Designing a nanobody against a Lachnospiraceae leucine-rich repeat protein

The target is a leucine-rich repeat domain-containing protein from Lachnospiraceae, possibly just one domain of it: MSDQLNEIGDRAFFGCGSLDLLIIPDSVTKIGQDAFTGTNKQFIIQCSFGSYAEEYARKNKIKYQLV

The starting binder is a nanobody (VHH) of 123 residues: QVQLVESGGGLVQAGGSLRLSCAASGAVSTLNQMTWFRQAPGKEREFVAAVFFRLDVETYLPSVKGRFTISRDNAKNTVYLQMSSLKPEDTAVYYCGGSSARYLVSRDDVAYWGQGTQVTVSS

A model of the two together, with the target as the first chain:
């Protein structure tokens, strides 16, 4: 396996209106400010139960589903 | 460099099933995912399902999860969408897409599209 993703930076997907889905692995423990601001209404995070990404999505009211 | 050909569409009554196929040829080793999108008249193309080859993960639009299953036959370089419990709102042209993306689906980043196959679900 190649290097793992550990964080998603500030505004990493800012204004990405064509982004439909992002798999956020358990190794991600930080998501920056406005990372998903301006994504489309159907955008979904896919993540693991109990992960940082699950907590982030729930707190920020971003649609998510569990693997 | 990669060609995608969909098949398996048709007319089916609500509650019925269909299996769509997407055969890939050419430089297929460059793909990291294959994806199904659909487009109803007057609407934007929307994500339906994807299989991520390196992650060995399948993912779905929430409204089809539990009803649709995406799968891959590596020997045939073919991806399937098994659709069951079909509803009239599933009526659309279904497009197969191919991409080198490893962690995301974005319709603007799809490198290769098939021609589409019509699925019509009557009530």
């Amino acid at each position: 396996m190649s290097d793992q993703l550990n964080e998603i930076g500030d505004r990493a997907f800012f204004g990405c209106g064509s982004l439909d889905l992002l798999i956020i692995p358990d190794s991600v423990t930080k998501i920056g400010q406005d990372a998903f601001t301006g994504t489309n209404k159907q955008f979904i995070i896919q993540c693991s139960f109990g992960s940082y990404a699950e907590e982030y999505a729930r707190k920020n009211k971003i649609k998510y589903q569990l693997v | 460099q990669v060609q995608l050909v969909e098949s398996g569409g048709g007319l089916v009554q609500a509650g019925g099933s269909l299996r769509l196929s997407c055969a890939a040829s050419g430089a297929v080793s460059t793909l990291n995912q294959m994806t199904w999108f659909r487009q109803a008249p007057g609407k934007e193309r929307e994500f339906v399902a994807a299989v991520f080859f390196r992650l060995d993960v399948e993912t779905y639009l929430p409204s089809v999860k539990g009803r649709f299953t995406i799968s891959r036959d590596n020997a045939k370089n073919t991806v399937y969408l098994q659709m069951s419990s079909l509803k009239p709102e599933d009526t659309a042209v279904y497009y197969c897409g191919g991409s080198s993306a490893r962690y995301l689906v974005s319709r603007d980043d799809v490198a290769y599209w098939g021609q589409g196959t019509q699925v019509t679900v009557s009530s």

Residues are numbered sequentially along each chain, not by an antibody scheme. The site centres on a target strand running from Asp20 to Ile23, with the loop residues Ser18 and Leu19 just before it. Ile44, Gln46, Gln65 and Leu66 add further strand surface. The nanobody's CDR3 pairs with the central strand backbone to backbone, while CDR2 and nearby framework residues cover its side chains and reach toward the glutamines.

All structures and binding effects here are computed predictions, not measurements. Each step mutates the parent sequence, meaning the best design so far, and is compared with it.

1. The binder receives alanine in place of Arg54 and tyrosine in place of Arg107. Arg54, in CDR2, has no steady target contact. Arg107, in CDR3, forms a salt bridge with the target's Asp20, and its backbone hydrogen-bonds to Ser18 and Asp20. Predicted affinity falls sharply, and the variant has no reliable docked structure. Losing the positive charge near Asp20 or adding a rigid ring may be responsible, but the mutations cannot be separated.

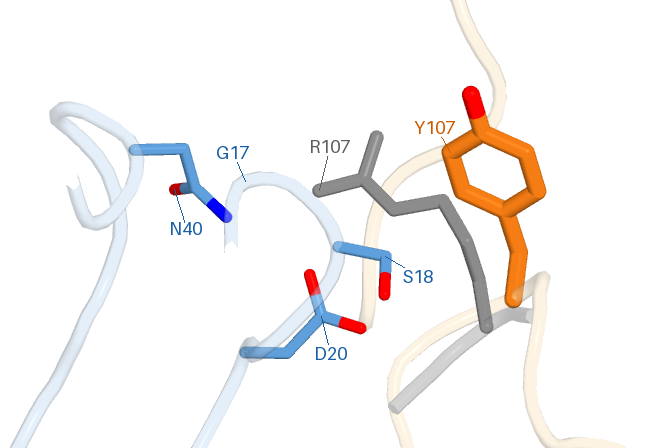
Tyrosine in place of Arg107, overlaid on the parent pose near target Ser18, Asp20 and Asn40, with the old side chain gray, the new one orange and target residues blue. Throughout, dashed lines are the polar contacts of just the one model drawn; the text counts only contacts that most of the models share.

2. This step puts serine in place of Thr59 and methionine in place of Arg102. Thr59, in CDR2, rests against the target's Leu21 and hydrogen-bonds to Gln46 and Gln65, while Arg102, in CDR3, makes no lasting contact. The variant badly underperforms in silico, and its position on the target is uncertain. Serine keeps the hydroxyl but lacks threonine's methyl group, which could weaken packing on Leu21, though Met102 may also contribute.

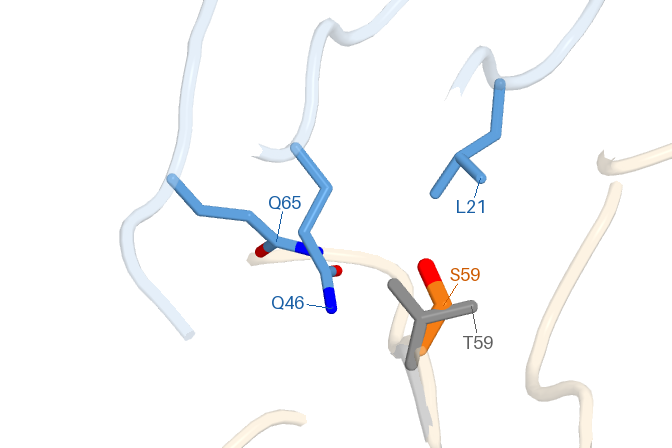
Serine in place of Thr59, overlaid on the parent pose beside target Leu21, Gln46 and Gln65.

3. The mutations are glutamine in place of Val57, tyrosine in place of Thr59 and histidine in place of Val105. Val57 touches the target's Ile23, and Thr59 meets Leu21, Gln46 and Gln65. Val105 both packs against and pairs its backbone with Asp20 and Leu21. Predicted affinity is far lower, with no dependable model of the complex. Each mutation enlarges a compact interface residue, so crowding is plausible at any of them.

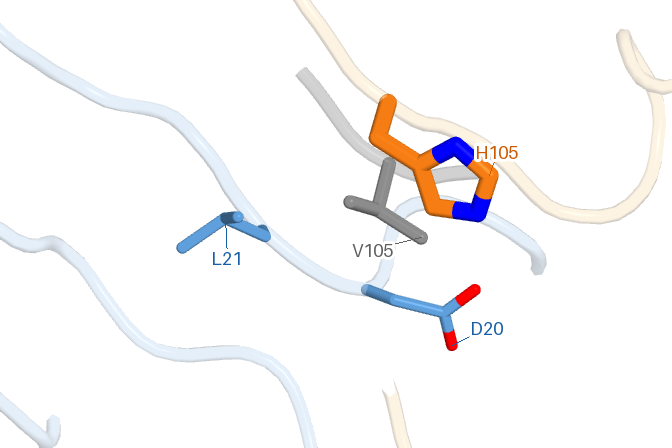
Histidine in place of Val105, with target Asp20 and Leu21.

4. CDR2 takes valine in place of Glu58, which only grazes the target's Gln46. Predicted affinity is essentially unchanged, and the parent sequence stays. The backbone of Val58 hydrogen-bonds to Gln46, and the binder's Arg107 settles against Ser18. Meanwhile, framework Phe47 loses its contact with Leu21, and Lys65 its hydrogen bond to the target's Leu66 backbone. These gains and losses may cancel.

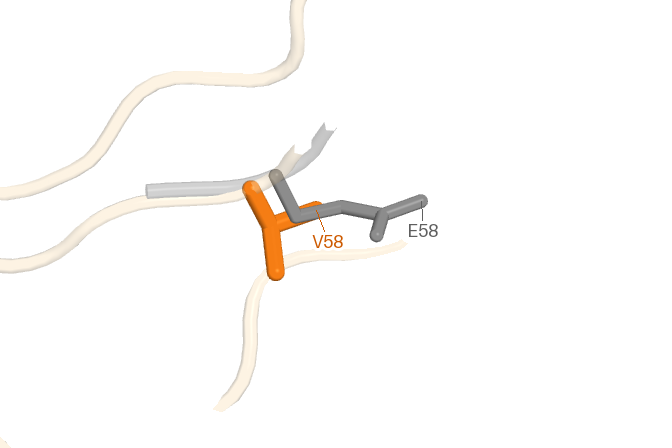
Valine in place of Glu58, with no target residue near enough to be drawn.

5. Next comes alanine in place of Val105, the CDR3 residue lying along the target's Asp20 and Leu21. Predicted affinity falls steeply, and no trustworthy pose emerges. Alanine has the same backbone hydrogen-bonding groups, so the side chain evidently matters. Valine probably supplies both hydrophobic cover for Leu21 and, through branching at its beta carbon, a preference for strand geometry.

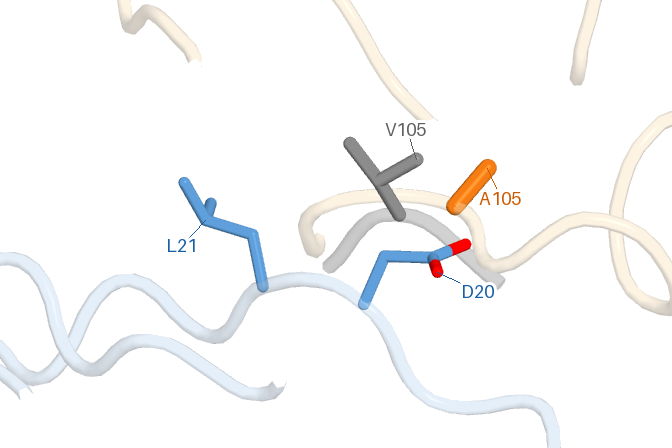
Alanine in place of Val105, overlaid on the parent pose next to target Asp20 and Leu21.

6. This step combines isoleucine in place of Val105 with lysine in place of Arg107. Valine pairs with the target's Asp20 and Leu21, and arginine holds Ser18 and Asp20. The variant outperforms in silico and becomes the parent sequence. Ile105 keeps the backbone pairing and packs against Leu21, but Lys107 only brushes Ser18 and Asp20. The binder's Phe52 also leaves Leu21, and Ser106 leaves Leu19. These losses do not explain the gain, and neither mutation can claim it alone, but the salt bridge appears dispensable.

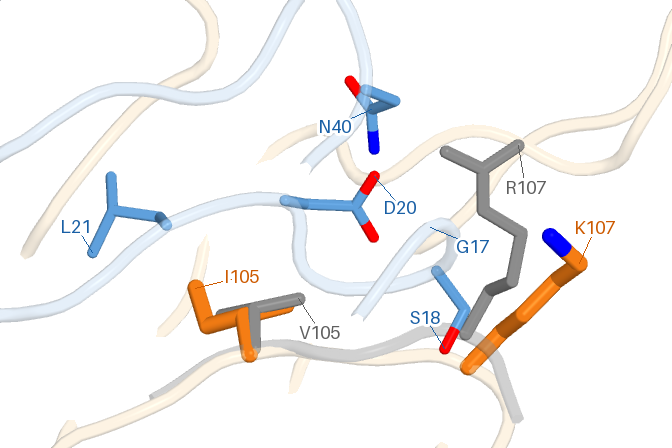
Isoleucine in place of Val105 and lysine in place of Arg107, with target Ser18, Asp20 and Leu21.

7. The binder takes tyrosine in place of Phe52, a CDR2 residue whose ring lies against the target's Ile23. Predicted affinity is much lower, and the complex cannot be modelled with confidence. The only addition is a hydroxyl, which suggests that this hydrophobic spot lacks either room or a hydrogen-bond partner for it.

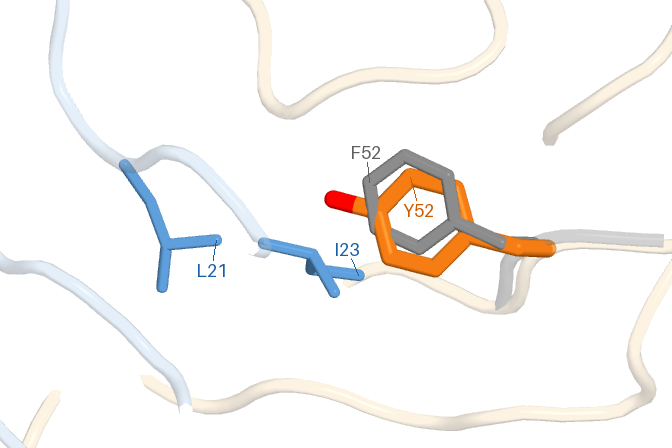
Tyrosine in place of Phe52, overlaid on the parent pose near target Leu21 and Ile23.

8. Here the mutations are tryptophan in place of Phe52, tyrosine in place of Arg102 and asparagine in place of Tyr103. Phe52 contacts the target's Ile23, and Arg102 skims Asp3. Tyr103, in CDR3, pairs its backbone with Ile23 and leans on Pro25. In silico, the variant underperforms by a wide margin and finds no convincing pose. Tryptophan may be too bulky beside Ile23, or asparagine too small and polar for Pro25, but the cause is unresolved.

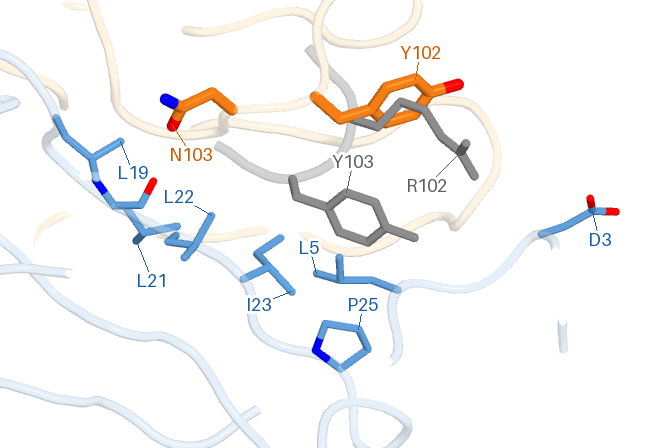
Tyrosine in place of Arg102 and asparagine in place of Tyr103, overlaid on the parent pose near target Asp3, Leu5, Ile23 and Pro25.

9. Tryptophan in place of Phe52 now accompanies tyrosine in place of Ile105. The old residues cover the target's Ile23 and Leu21 respectively, and Ile105 also pairs with the strand. Predicted affinity falls heavily, leaving the binding geometry undetermined. Either large ring could prevent the binder from lying close against the strand.

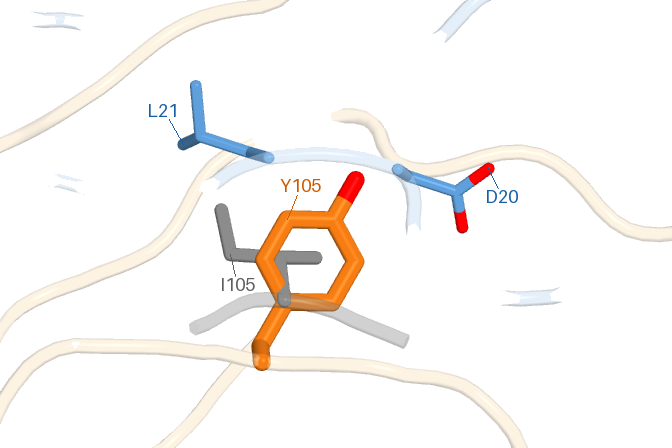
Tyrosine in place of Ile105, with target Asp20 and Leu21.

10. CDR3 receives phenylalanine in place of Tyr103 and isoleucine in place of Ser106. Tyr103 meets the target's Ile23 and Pro25, while Ser106 hydrogen-bonds to Ser18, including its backbone. Predicted affinity is far lower, and no reliable complex results. Both mutations remove a hydroxyl. That of Ser106 has a clear partner, making it the likelier loss, although neither is tested alone.

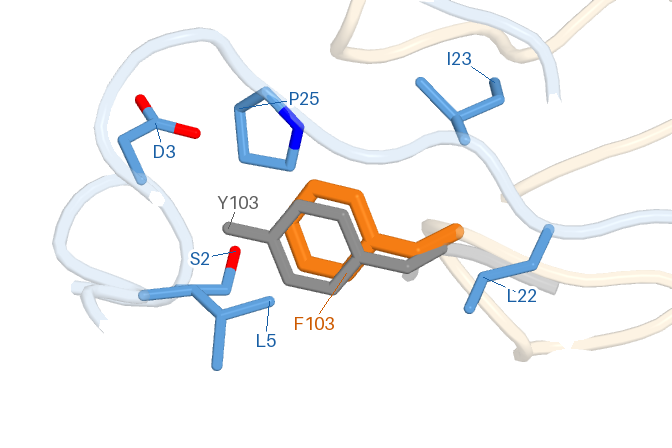
Phenylalanine in place of Tyr103, with target Asp3, Leu5, Ile23 and Pro25.

11. This step places glutamine in place of Leu104, a CDR3 residue packed against the target's Leu19. Predicted affinity rises, and the mutation is carried forward. Gln104 still touches Leu19, and the neighbouring Tyr103 gains contact with the target's Leu5. A flexible side chain without leucine's bulky fork may let the loop settle better, so the benefit could be indirect.

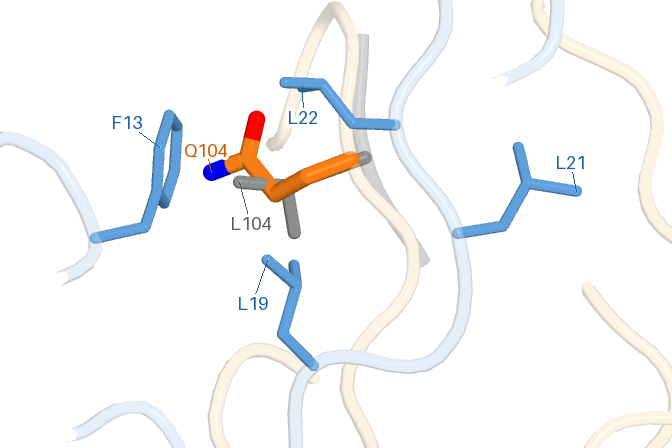
Glutamine in place of Leu104, with target Phe13, Leu19, Leu21 and Leu22.

12. The mutations are leucine in place of Glu58, which is marginally in contact with the target's Gln46, and serine in place of Ala101, a CDR3 residue with no steady contact. The variant underperforms in silico. The backbone of Leu58 hydrogen-bonds to Gln46, and Ser101 remains off the interface. The contacts do not account for the decline.

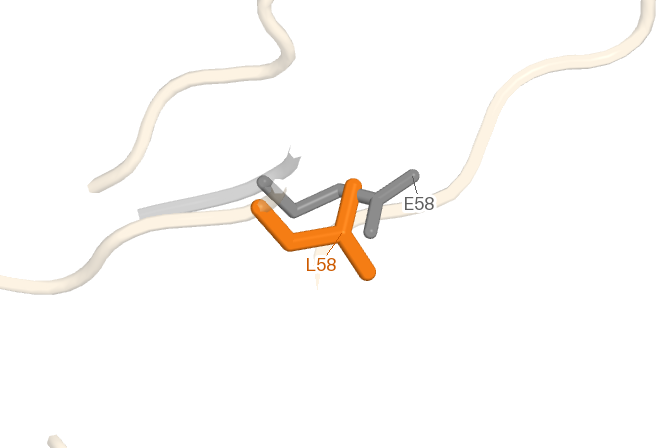
Leucine in place of Glu58, with no target residue close enough to appear.

13. The binder gets serine in place of Thr30 and methionine in place of Val57. Thr30, in CDR1, does not steadily touch the target, whereas Val57 rests on Ile23. Predicted affinity holds level, so neither mutation is kept. Ser30 likewise makes no steady contact, and the longer Met57 reaches the target's Val67 as well as Ile23. An extra contact need not bring a predicted gain.

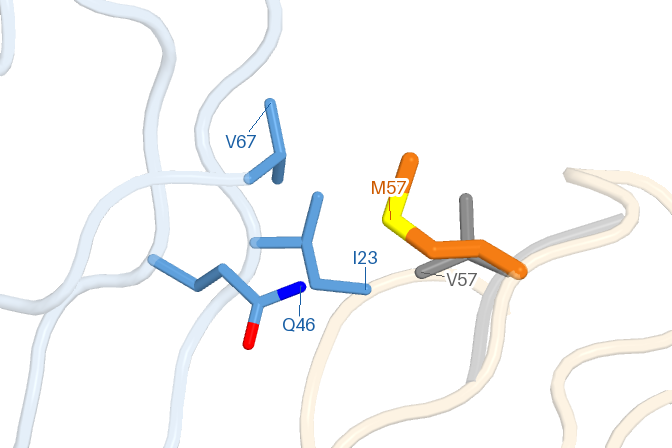
Methionine in place of Val57, with target Ile23, Gln46 and Val67.

14. CDR3 takes arginine in place of Tyr103 and leucine in place of Gln104. Tyr103 packs against the target's Leu5 and Pro25 and pairs with Ile23, while Gln104 touches Leu19. Predicted affinity falls drastically, and the docking is uncertain. Earlier designs dock well with Leu104, so suspicion rests mainly on arginine, whose charge would suit Leu5 and Pro25 poorly.

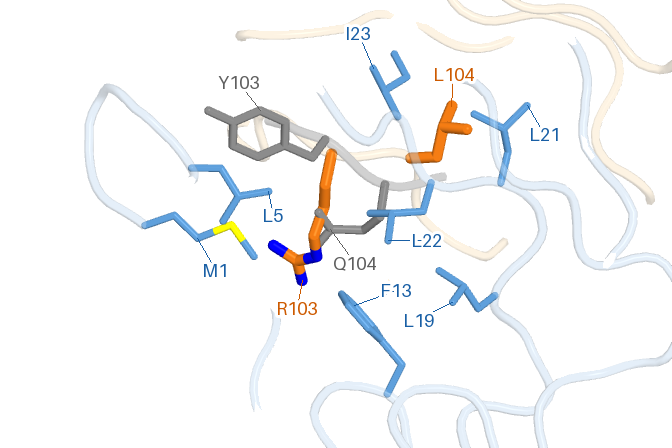
Arginine in place of Tyr103 and leucine in place of Gln104, overlaid on the parent pose near target Leu5, Leu19 and Ile23.

15. Leucine in place of Glu58, the residue grazing the target's Gln46, is now tried alone. The variant performs on a par with the parent sequence in silico and is not kept. Its backbone again bonds to Gln46, while the binder's Arg54 loses a salt bridge that it makes with the target's Asp3 in the parent. Step 12's decline therefore points to Ser101, alone or in combination, perhaps through the shape of CDR3.

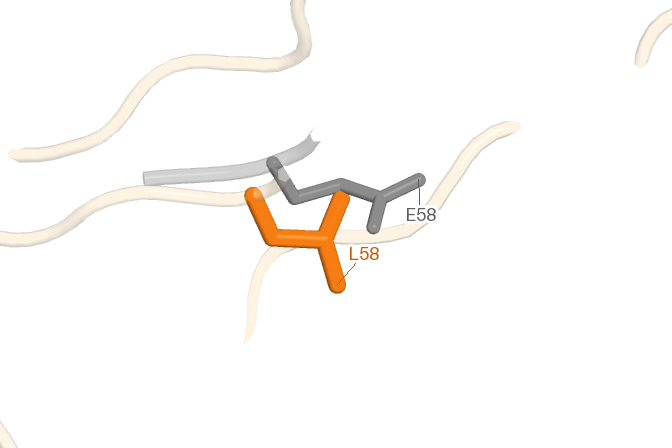
Leucine in place of Glu58, shown without target residues because none lies close enough.

16. This step brings methionine in place of Val57, glutamine in place of Glu58 and threonine in place of Asp109. Val57 contacts the target's Ile23, Glu58 skims Gln46, and Asp109, in CDR3, has no steady partner. Predicted affinity is higher, and all three mutations enter the parent sequence. Met57 spans Ile23 and Val67, and the Gln58 backbone bonds to Gln46. Thr109 has no steady contact, and Gln104 loosens from Leu19. Similar new contacts bring no gain in steps 4, 13 and 15, so their combination or the removal of negative charge may matter.

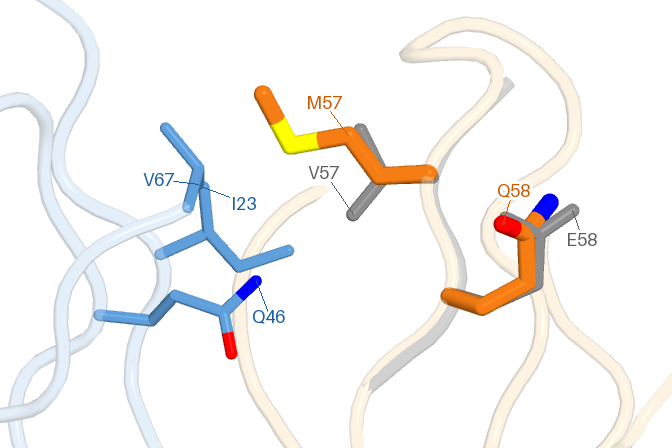
Methionine in place of Val57 and glutamine in place of Glu58, with target Ile23, Gln46 and Val67.

17. The mutation is leucine in place of Ile105, which pairs with the target's Asp20 and Leu21 and packs against the latter. Predicted affinity is much lower. Leu105 keeps those contacts, but the binder's Phe47 loses Leu21, and Lys107 loses the packing on Ser18 that it has in the parent. Leucine matches isoleucine in size yet branches farther from the backbone. Together with step 5, this suggests that the position needs beta branching.

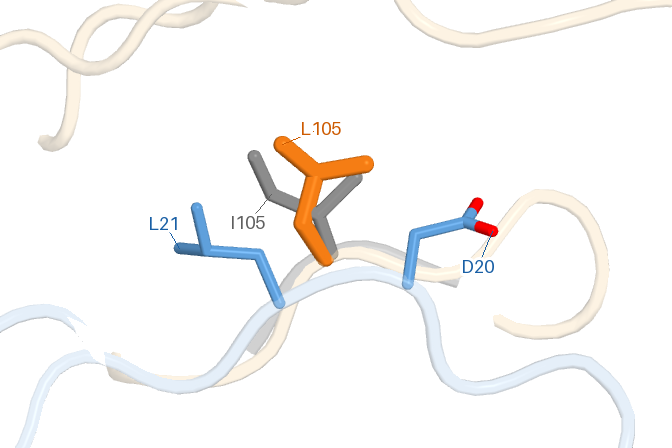
Leucine in place of Ile105, with target Asp20 and Leu21.

18. The binder takes leucine in place of Gln104, which now only lightly touches the target's Phe13, Leu19, Leu21 and Leu22. Predicted affinity falls. Leu104 packs against Leu19, and Ile105 gains contact with Asp20. However, Tyr103 loses Leu5 and Pro25, and Gln58 loses its backbone bond to Gln46. As step 11 also suggests, leucine's own packing seems to come at the expense of Tyr103.

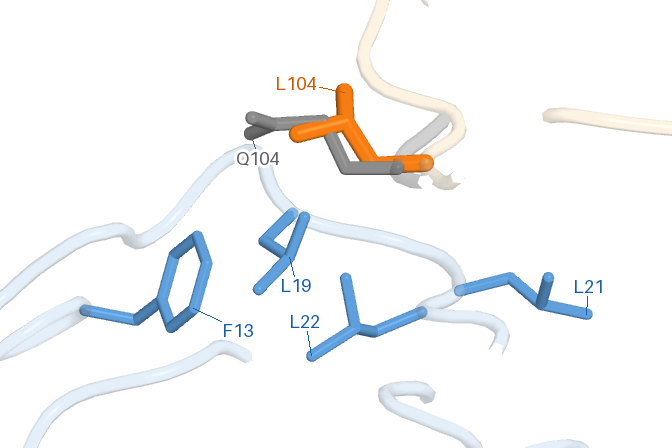
Leucine in place of Gln104, with target Phe13, Leu19, Leu21 and Leu22.

The best design overall is that of step 16, which carries Met57, Gln58, Gln104, Ile105, Lys107 and Thr109. Its interface is modelled with confidence, and its predicted affinity is far higher than that of the starting design.

Its sequence is: QVQLVESGGGLVQAGGSLRLSCAASGAVSTLNQMTWFRQAPGKEREFVAAVFFRLDMQTYLPSVKGRFTISRDNAKNTVYLQMSSLKPEDTAVYYCGGSSARYQISKDTVAYWGQGTQVTVSS

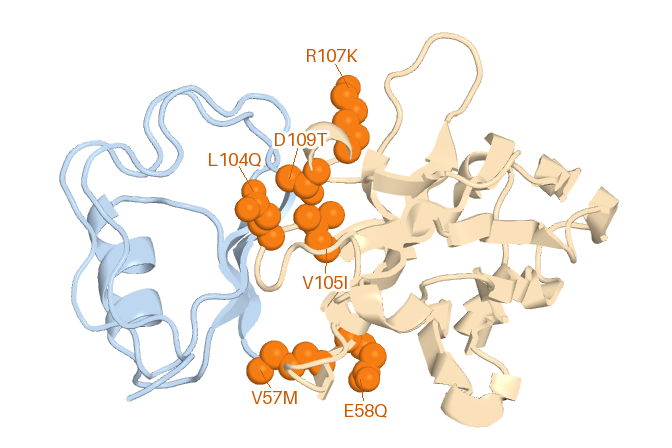
The whole final complex, with the target pale blue, the binder pale orange and side chains that differ from the start as orange spheres.

Against this target, the predictions favor a CDR3 that pairs with the strand at Asp20, Leu21 and Ile23. Binder position 105 calls for a beta-branched hydrophobic residue, isoleucine or valine. Tyr103 supplies a ring for Leu5 and Pro25, and glutamine is preferred to leucine beside it at 104. Ser106 and Asp108 provide hydrogen bonds to Ser18, and Lys107 rests against it without needing a salt bridge to Asp20.

Outside CDR3, the favored design covers the target's Ile23 with hydrophobic Phe52, Leu55 and Met57, and its Leu21 with Phe47 and Thr59. Thr59 also hydrogen-bonds to Gln46 and Gln65, the Tyr60 backbone bonds to Gln65, and Pro62 sits against Ile44. Position 58 works through its backbone and tolerates varied side chains.

The predictions argue most directly against alanine or leucine at 105, tyrosine at 52 and leucine at 104. Rings at 105, tryptophan at 52, serine at 101 and replacements of Thr59, Tyr103 or Ser106 also warrant caution, though they are tested only alongside other mutations.